# Mutating a nanobody against an antibiotic biosynthesis monooxygenase

The starting design was a 116-residue nanobody, modelled against a mostly helical face of an antibiotic biosynthesis monooxygenase from Sphingomonadaceae. Every structure and outcome here came from computation, and none from an assay. Positions are numbered sequentially along each chain, without an antibody numbering scheme.

Target: MKIVIARAQVISDMREVFVGAAGACVAATRREPGCLAYDMYESLTEPGVFVAVEQWESEVAIDAHFLLPHTAAFLETAARCVTTPPLIEEYEASERRVR

Starting nanobody: QVQLQESGGGLVQAGGSLRLSCVASGRLDSSFVNVWFRQAPGKERKFVAAILRDKTNAAESVKGRFTISRDNAKNTVHLQMNSLKPEDTAVYYCHSFDRRLMRFYWGKGTQVTVSS

Here is the predicted structure of the unmutated complex.
């Protein structure tokens, strides 16, 4: 199982554009085979800082995600909305447990 | 830094074929997603096809007719377009996304015109 955490600072004037594109991407991504969880959050203490938290069955599922039109559309829009390239962290997890 | 140059566009009759090429000035390694987009006059830019490693995807409107491929030795991405329709008329753009550096590169586009 893969966990992805992506962090970006969004340009303040581009916030509505980013949130609209992000919402569409979240809705479409949640329907993908191999997507276990996917959402984006804004920091409570750092306005404009957004974090995507993603859970995937495998690297294959992540690769398939990057081949899809909704991913390409979001990435094109997001590139115009962020101040610097996002920080991406990927983790390998052996097991997910719900408590 | 990567620069992209498209070629292979032109005028073709409906039912014909074209092969687009996109040559990259820098090395495209396995972290890159390569995508073809197209933009018809007065329309928004739309996804056509993507390739990552050895896996591909194409928009429903072109599935079975268009095939994306990549020649890593030549740093070139291709779009084979068969059974062309007037609705395929657009400027076709090559796009590369470096997932490691989170960088995007665009070509200048090549015109495809399909006459009925």
């Amino acid at each position: 199982m893969k966990i992805v955490i992506a962090r970006a600072q969004v340009i303040s004037d581009m916030r509505e554009v980013f949130v609209g594109a992000a919402g569409a991407c979240v809705a479409a991504t949640r329907r993908e085979p191999g997507c276990l969880a996917y959402d984006m959050y804004e920091s409570l203490t750092e306005p404009g800082v957004f974090v995507a938290v993603e859970q995937w069955e495998s690297e294959v599922a992540i690769d398939a995600h990057f081949l899809l039109p909704h991913t390409a559309a979001f990435l094109e829009t997001a590139a115009r909305c962020v101040t610097t390239p996002p920080l991406i962290e990927e983790y390998e997890a052996s097991e997910r447990r719900v408590r | 830094q990567v620069q992209l140059q498209e070629s292979g566009g032109g005028l073709v009759q409906a039912g014909g074929s074209l092969r687009l090429s996109c040559v990259a000035s820098g090395r495209l390694d396995s972290s890159f997603v390569n995508v073809w987009f197209r933009q018809a006059p007065g329309k928004e830019r739309k996804f056509v096809a993507a390739i990552l490693r050895d896996k591909t995807n194409a928009a429903e409107s072109v599935k079975g007719r268009f095939t994306i491929s990549r020649d890593n030795a030549k740093n070139t991405v291709h779009l084979q377009m068969n059974s062309l329709k007037p609705e395929d008329t657009a400027v076709y753009y090559c796009h590369s996304f470096d997932r490691r550096l989170m960088r995007f590169y665009w070509g200048k586009g090549t015109q495809v015109t399909v006459s009925s």

CDR2 lay over the target's E59, D63 and L67. The binder's R53 formed salt bridges with both acids, A50 and L52 packed against L67, and N57 hydrogen-bonded to its backbone. CDR1 placed V33 on the target's F66.

From CDR3, F97, R99, M102 and F104 covered a hydrophobic stretch made of the target's F66, L75, A79, P86 and I88, with R99 also pairing with D63. Framework residues F37, R45, F47 and W106 met the target around P69, A72 and E76.

Each round mutated the binder and was compared with the baseline, the best design up to that point.

## Round 1: R to S at position 99, F to Y at position 104

With these mutations, the binder was predicted to hold the target far more loosely. S99 kept neither the arginine's salt bridge to the target's D63 nor its packing on F66. Y104 still covered the target's L75 and A79 and added P86, so position 99 looked the likelier cause.

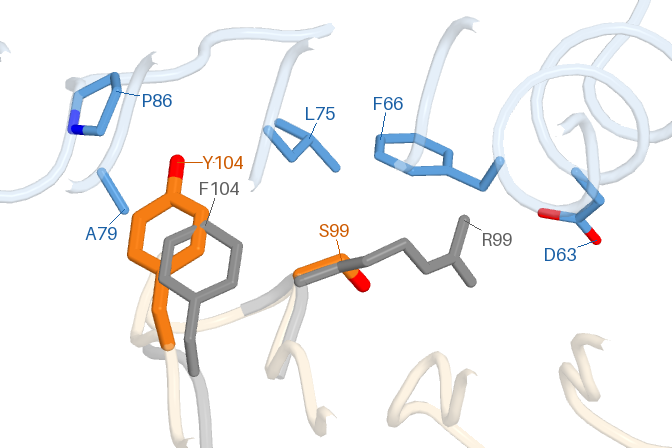
R to S at 99 and F to Y at 104 near target D63, F66, L75, A79 and P86, with old side chains gray, new ones orange and target residues blue. Here and below, any dashes link polar atoms that lie close in one sampled model; a bond that most other predictions lack is treated as absent in the text.

## Round 2: F to Q at position 97

This CDR3 mutation strongly disfavored binding in the model. The phenyl ring had packed against the target's F66 and L75, whereas glutamine only grazed A72 and L75. A polar amide was probably a poor filler for this greasy space.

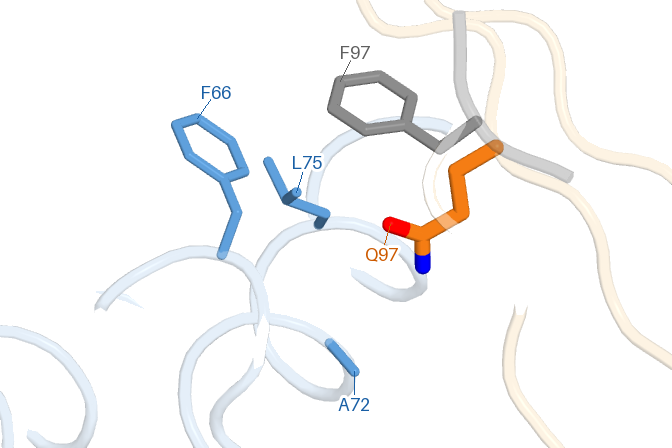
F to Q at 97, with target F66, A72 and L75.

## Round 3: V to K at position 33, L to S at position 52

The variant's predicted affinity fell sharply. V33 had rested on the target's F66, and L52 on D63 and L67. The model could not place the mutant reliably, so I could only suspect that two polar replacements had spoiled the hydrophobic packing.

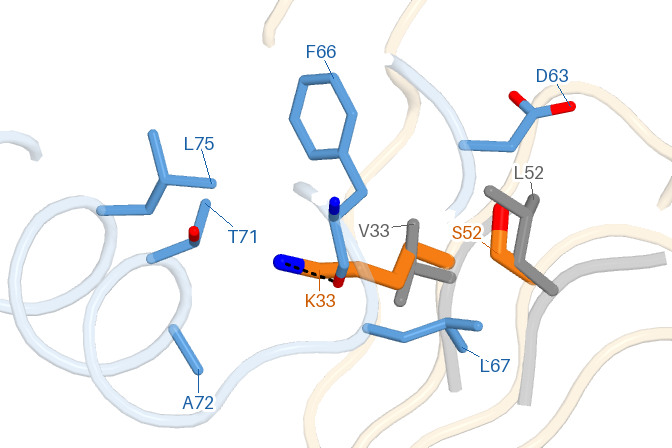
V to K at 33 and L to S at 52, with target D63, F66 and L67.

## Round 4: F to D at position 97

Aspartate here gave much looser predicted binding. It barely reached the target's F66 and L75, which the ring had covered. A short carboxylate offers little nonpolar surface and is costly to strip of water, which likely explained the loss.

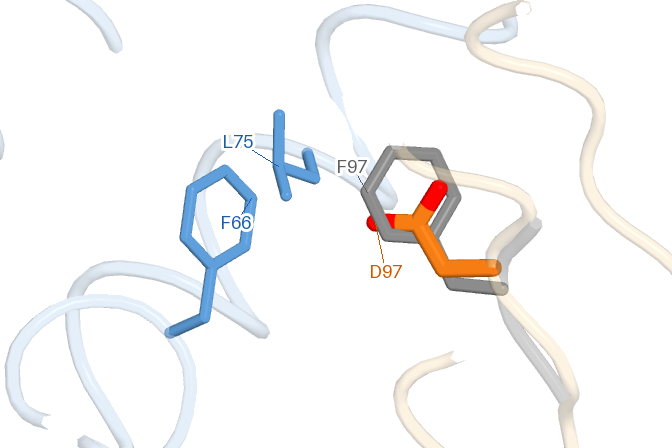
F to D at 97, with target F66 and L75.

## Round 5: I to F at position 51, R to S at position 53

These CDR2 mutations were about neutral for computed binding, and the baseline stood. Position 51 only brushed the target's L67 with either residue. S53 gave up the salt bridges to the target's E59 and D63, suggesting that they mattered less than their appearance implied.

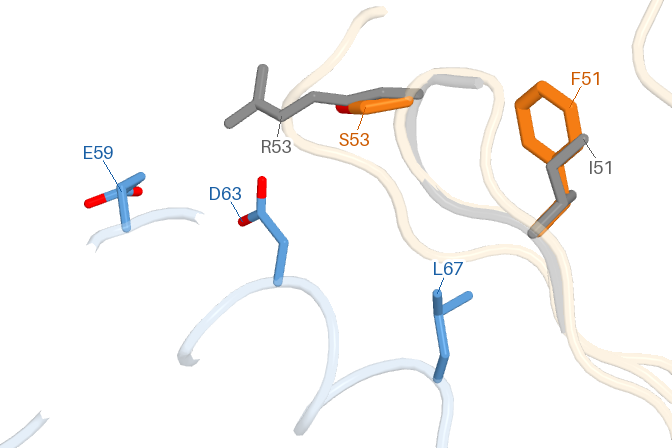
I to F at 51 and R to S at 53, with target E59, D63 and L67.

## Round 6: R to I at position 99

Predicted affinity decreased greatly. Isoleucine still packed on the target's F66 but could not pair with D63, and the binder's V33 and F37 lost their contacts with F66 and A72. This single mutation suggested that the arginine helped seat the wider interface.

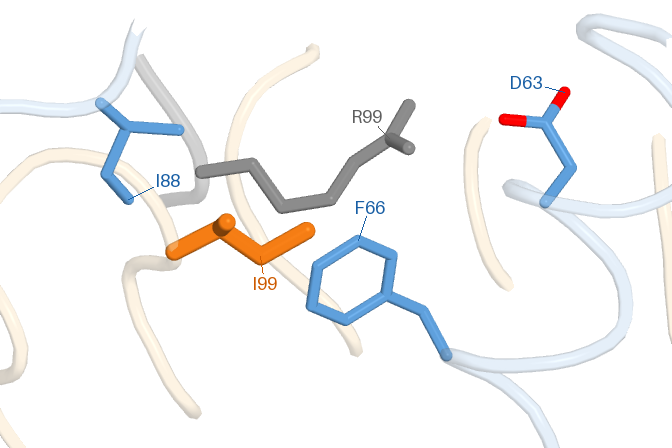
R to I at 99, with target D63, F66 and I88.

## Round 7: N to V at position 57, L to F at position 101

This binder was modelled as gripping far more weakly. V57 stayed against the target's L67 but had no side-chain amide to hydrogen-bond with its backbone. Position 101 hardly met the target's P85 before or after, making the lost bond my leading, though unisolated, explanation.

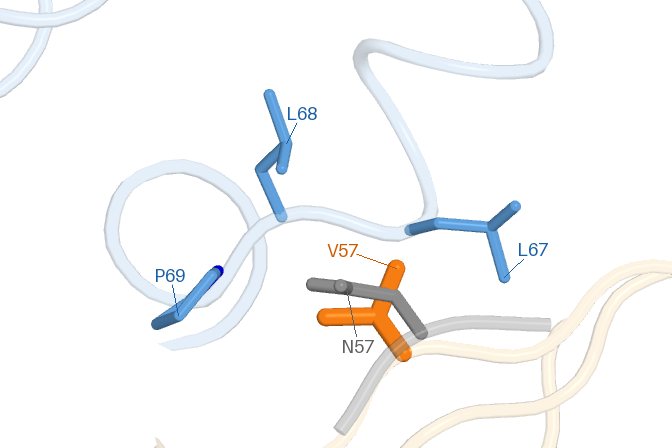
N to V at 57, with target L67, L68 and P69.

## Round 8: F to K at position 97

Lysine at this site weighed heavily against predicted binding. The mutant had no dependable docked arrangement to inspect. Still, three polar or charged replacements had now fared badly, consistent with the target's F66 and L75 needing a hydrophobic partner.

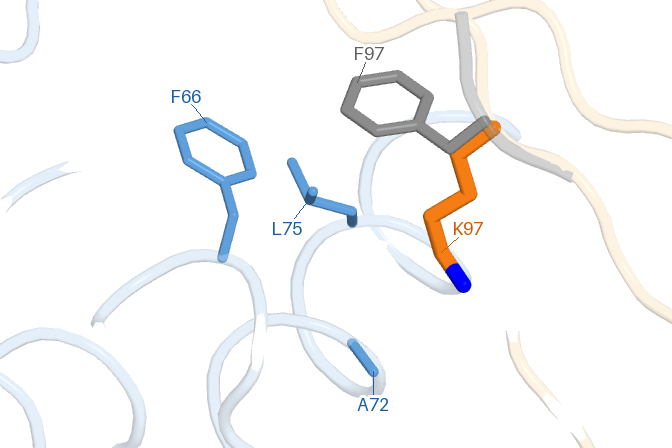
F to K at 97, with target F66, A72 and L75.

## Round 9: T to K at position 56

Computed affinity was essentially maintained, and the baseline was unchanged. Both side chains merely skimmed the target's L67, so this position presumably had room for a longer, charged residue.

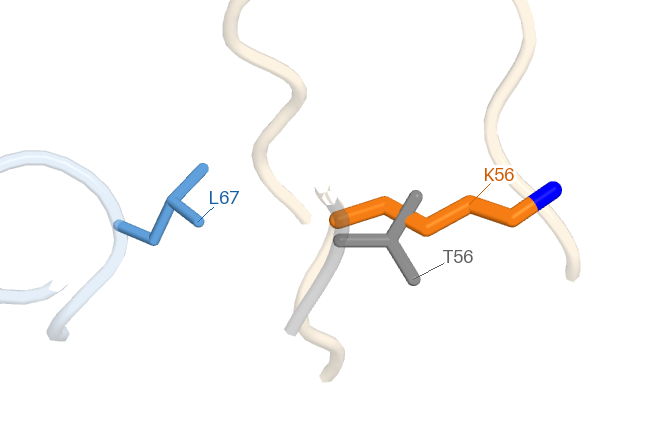
T to K at 56, with target L67.

## Round 10: A to G at position 50, L to I at position 52

The pair led to much weaker modelled binding. G50 lost most of alanine's contact with the target's L67, while I52 kept leucine's partners. In the framework, F47 picked up L67, but F37 and W106 came away from the target's A72 and E76. Small shape changes seemed to have shifted the binder, though neither could be blamed alone.

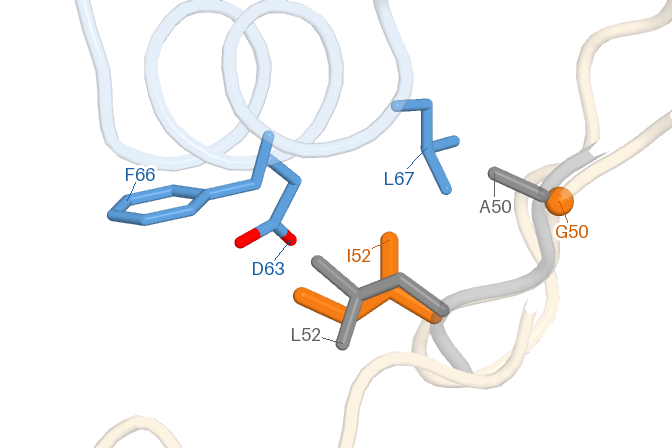
A to G at 50 and L to I at 52, with target D63, F66 and L67.

## Round 11: R to K at position 53, K to R at position 55

This exchange within CDR2 favored binding in the prediction, and both mutations entered the baseline. The old R53 had bridged the target's E59 and D63, while K53 paired with D63 and also packed against it. R55 rested on the target's V60, where lysine had only grazed L67. A closer fit with the same net charge may have helped, but the two contributions could not be separated.

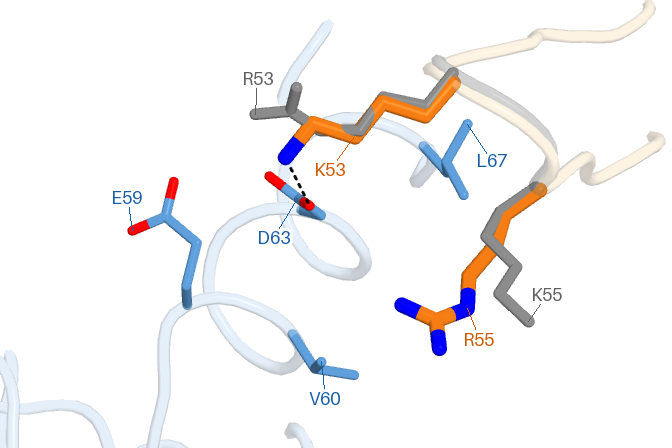
R to K at 53 and K to R at 55, with target E59, V60, D63 and L67.

## Round 12: I to V at position 51, R to M at position 99

Predicted affinity dropped far below the new baseline. Position 51 remained marginal to the interface. M99 preserved packing on the target's F66 but lacked the salt bridge to D63, again suggesting that a hydrophobic chain could do only part of arginine's job.

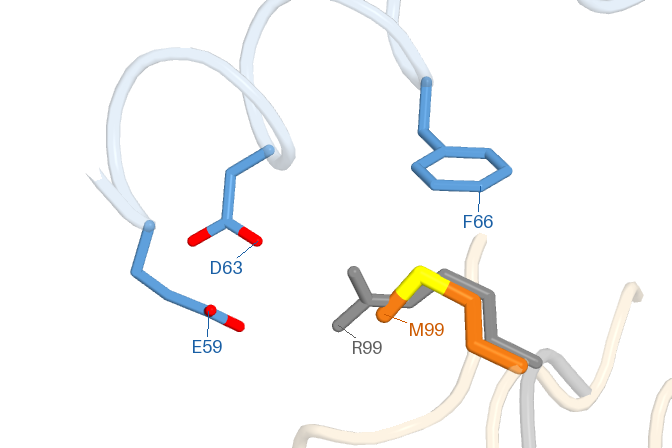
R to M at 99, with target E59, D63 and F66.

## Round 13: N to D at position 57, F to K at position 104

The binder was expected to attach far more loosely, and its position on the target became uncertain. Aspartate cannot donate the hydrogen bond that N57 probably offered the backbone of the target's L67. Lysine brought a charge to the site facing the target's L75 and A79. Either could have been responsible.

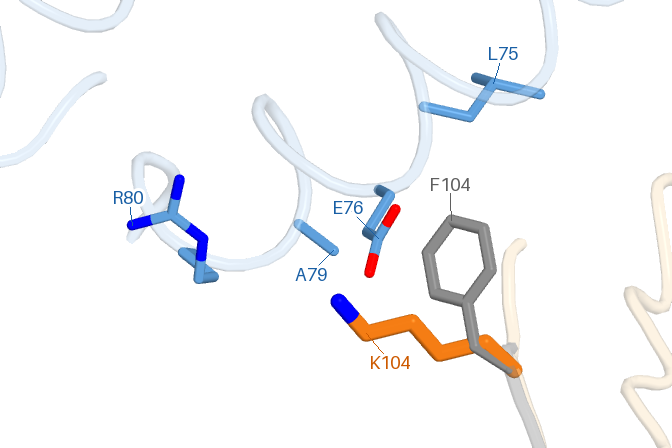
F to K at 104, laid onto the earlier design's pose, with target L75, E76, A79 and R80.

## Round 14: F to W at position 104

The larger ring had little influence on predicted binding and was not retained. W104 kept the target's L75 and A79, reached P86 and hydrogen-bonded to the L75 backbone. The binder's R55 meanwhile left the target's V60, perhaps offsetting those gains.

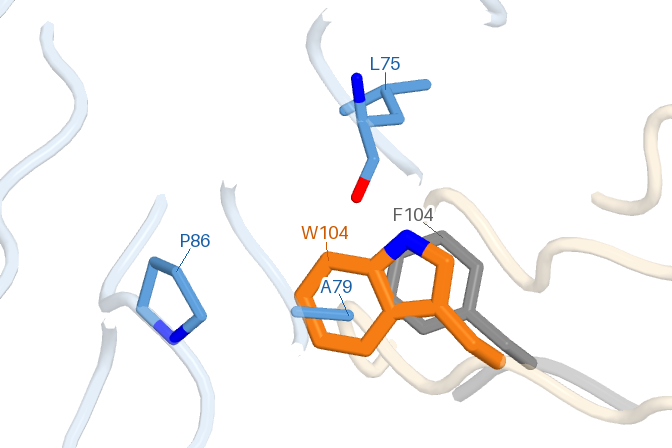
F to W at 104, with target L75, A79 and P86.

## Round 15: A to W at position 50, M to W at position 102

The variant's computed affinity decreased steeply. A50 had sat against the target's L67, and M102 against P86 and I88. Crowding was plausible, especially where tryptophan replaced alanine, but there was no trustworthy model of the complex to confirm it.

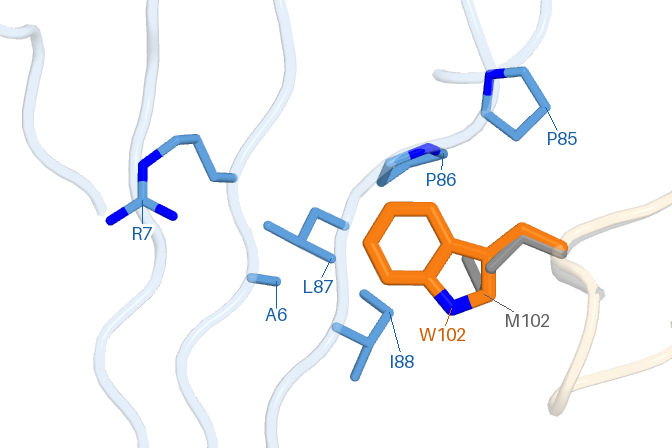
M to W at 102, laid onto the earlier design's pose, with target P85, P86 and I88.

## Round 16: L to F at position 52, R to I at position 55

These mutations loosened predicted binding considerably. F52 added the target's F66 to leucine's contacts, and I55 packed on L67 instead of V60. The binder's R99 also switched its salt bridge from the target's D63 to E90. I suspected that repacking CDR2 had displaced this pairing.

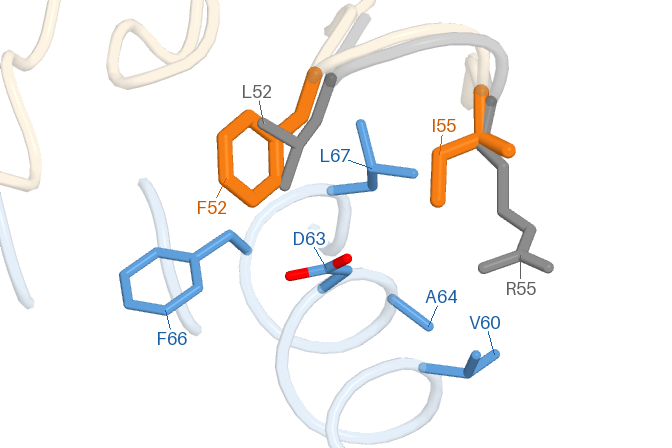
L to F at 52 and R to I at 55, with target V60, D63, F66 and L67.

## Round 17: I to M at position 51, M to Y at position 102

Together these left modelled binding about level, so neither was carried forward. M51, like isoleucine, stayed at the fringe of the target's L67. Y102 kept the target's P86 and I88 and spread onto L75 and P85. The ring evidently fitted, though its extra contacts brought no clear benefit.

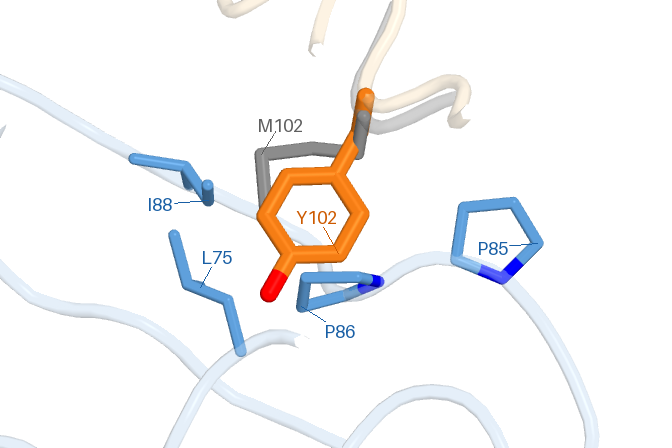
M to Y at 102, with target L75, P85, P86 and I88.

## Round 18: K to R at position 53, N to R at position 57

Predicted affinity fell by a wide margin. R53 paired with the target's E59 and D63, and the binder's R55 gained a bridge to D63. R57 packed on the target's L67 and L68 but lost the backbone hydrogen bond. Since the starting design had accommodated R53, position 57 was the stronger suspect.

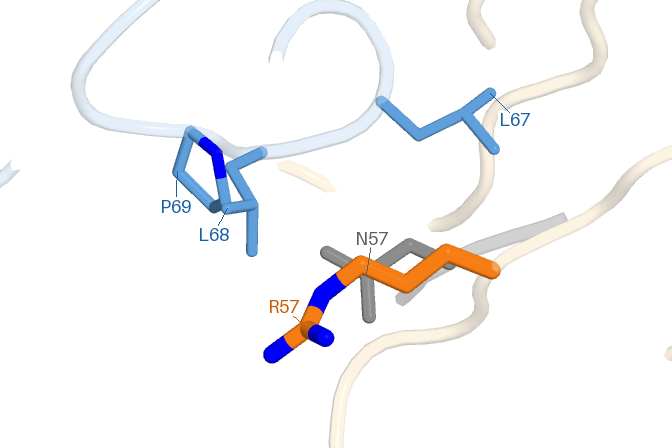
N to R at 57, with target L67, L68 and P69.

## Round 19: F to L at position 104

With leucine, the binder was predicted to hold the target more tightly, and this became the baseline. L104 packed on the target's L75 and A79, just as phenylalanine had, so the contacts did not explain the gain. The smaller side chain may simply have fitted the helix better.

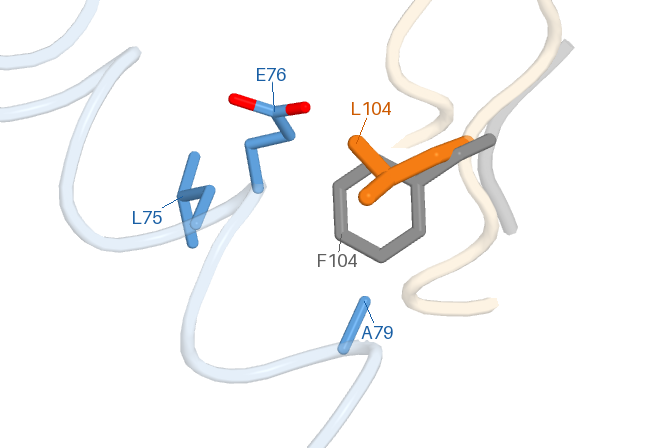
F to L at 104, with target L75, E76 and A79.

## What this target wants from a binder

The best design carried R to K at position 53, K to R at position 55 and F to L at position 104. It was predicted to bind better than the start, with a confidently modelled interface in which K53 reached both of the target's acids, E59 and D63.

Final nanobody: QVQLQESGGGLVQAGGSLRLSCVASGRLDSSFVNVWFRQAPGKERKFVAAILKDRTNAAESVKGRFTISRDNAKNTVHLQMNSLKPEDTAVYYCHSFDRRLMRLYWGKGTQVTVSS

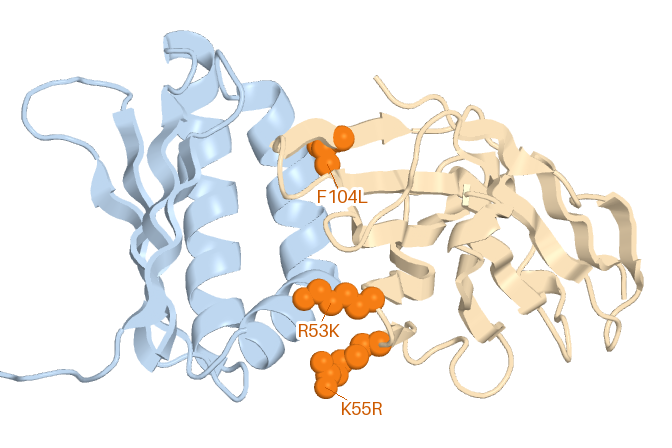
The final complex, with the target pale blue, the binder pale orange and side chains that differ from the start as orange spheres.

The predictions favored a hydrophobic core with well-placed polar anchors. The clearest preferences were for F97 against the target's F66 and L75, and for R99, which both covered F66 and paired with D63. Position 104 suited a hydrophobic residue on the target's L75 and A79, with leucine the best tried.

Around the target's F66 and L67, the models favored keeping the binder's V33, A50, L52 and hydrogen-bonding N57, although these were only ever changed in pairs. K53 and R55 were favored together near the target's V60 and D63. Positions 51 and 56 appeared permissive, and 102 accepted methionine or tyrosine. The framework contacts went untested.

The predictions argued against polar or charged residues at 97, uncharged replacements at 99, and changes that sacrificed the hydrogen bond at 57. Extra contacts alone were a poor guide to predicted affinity.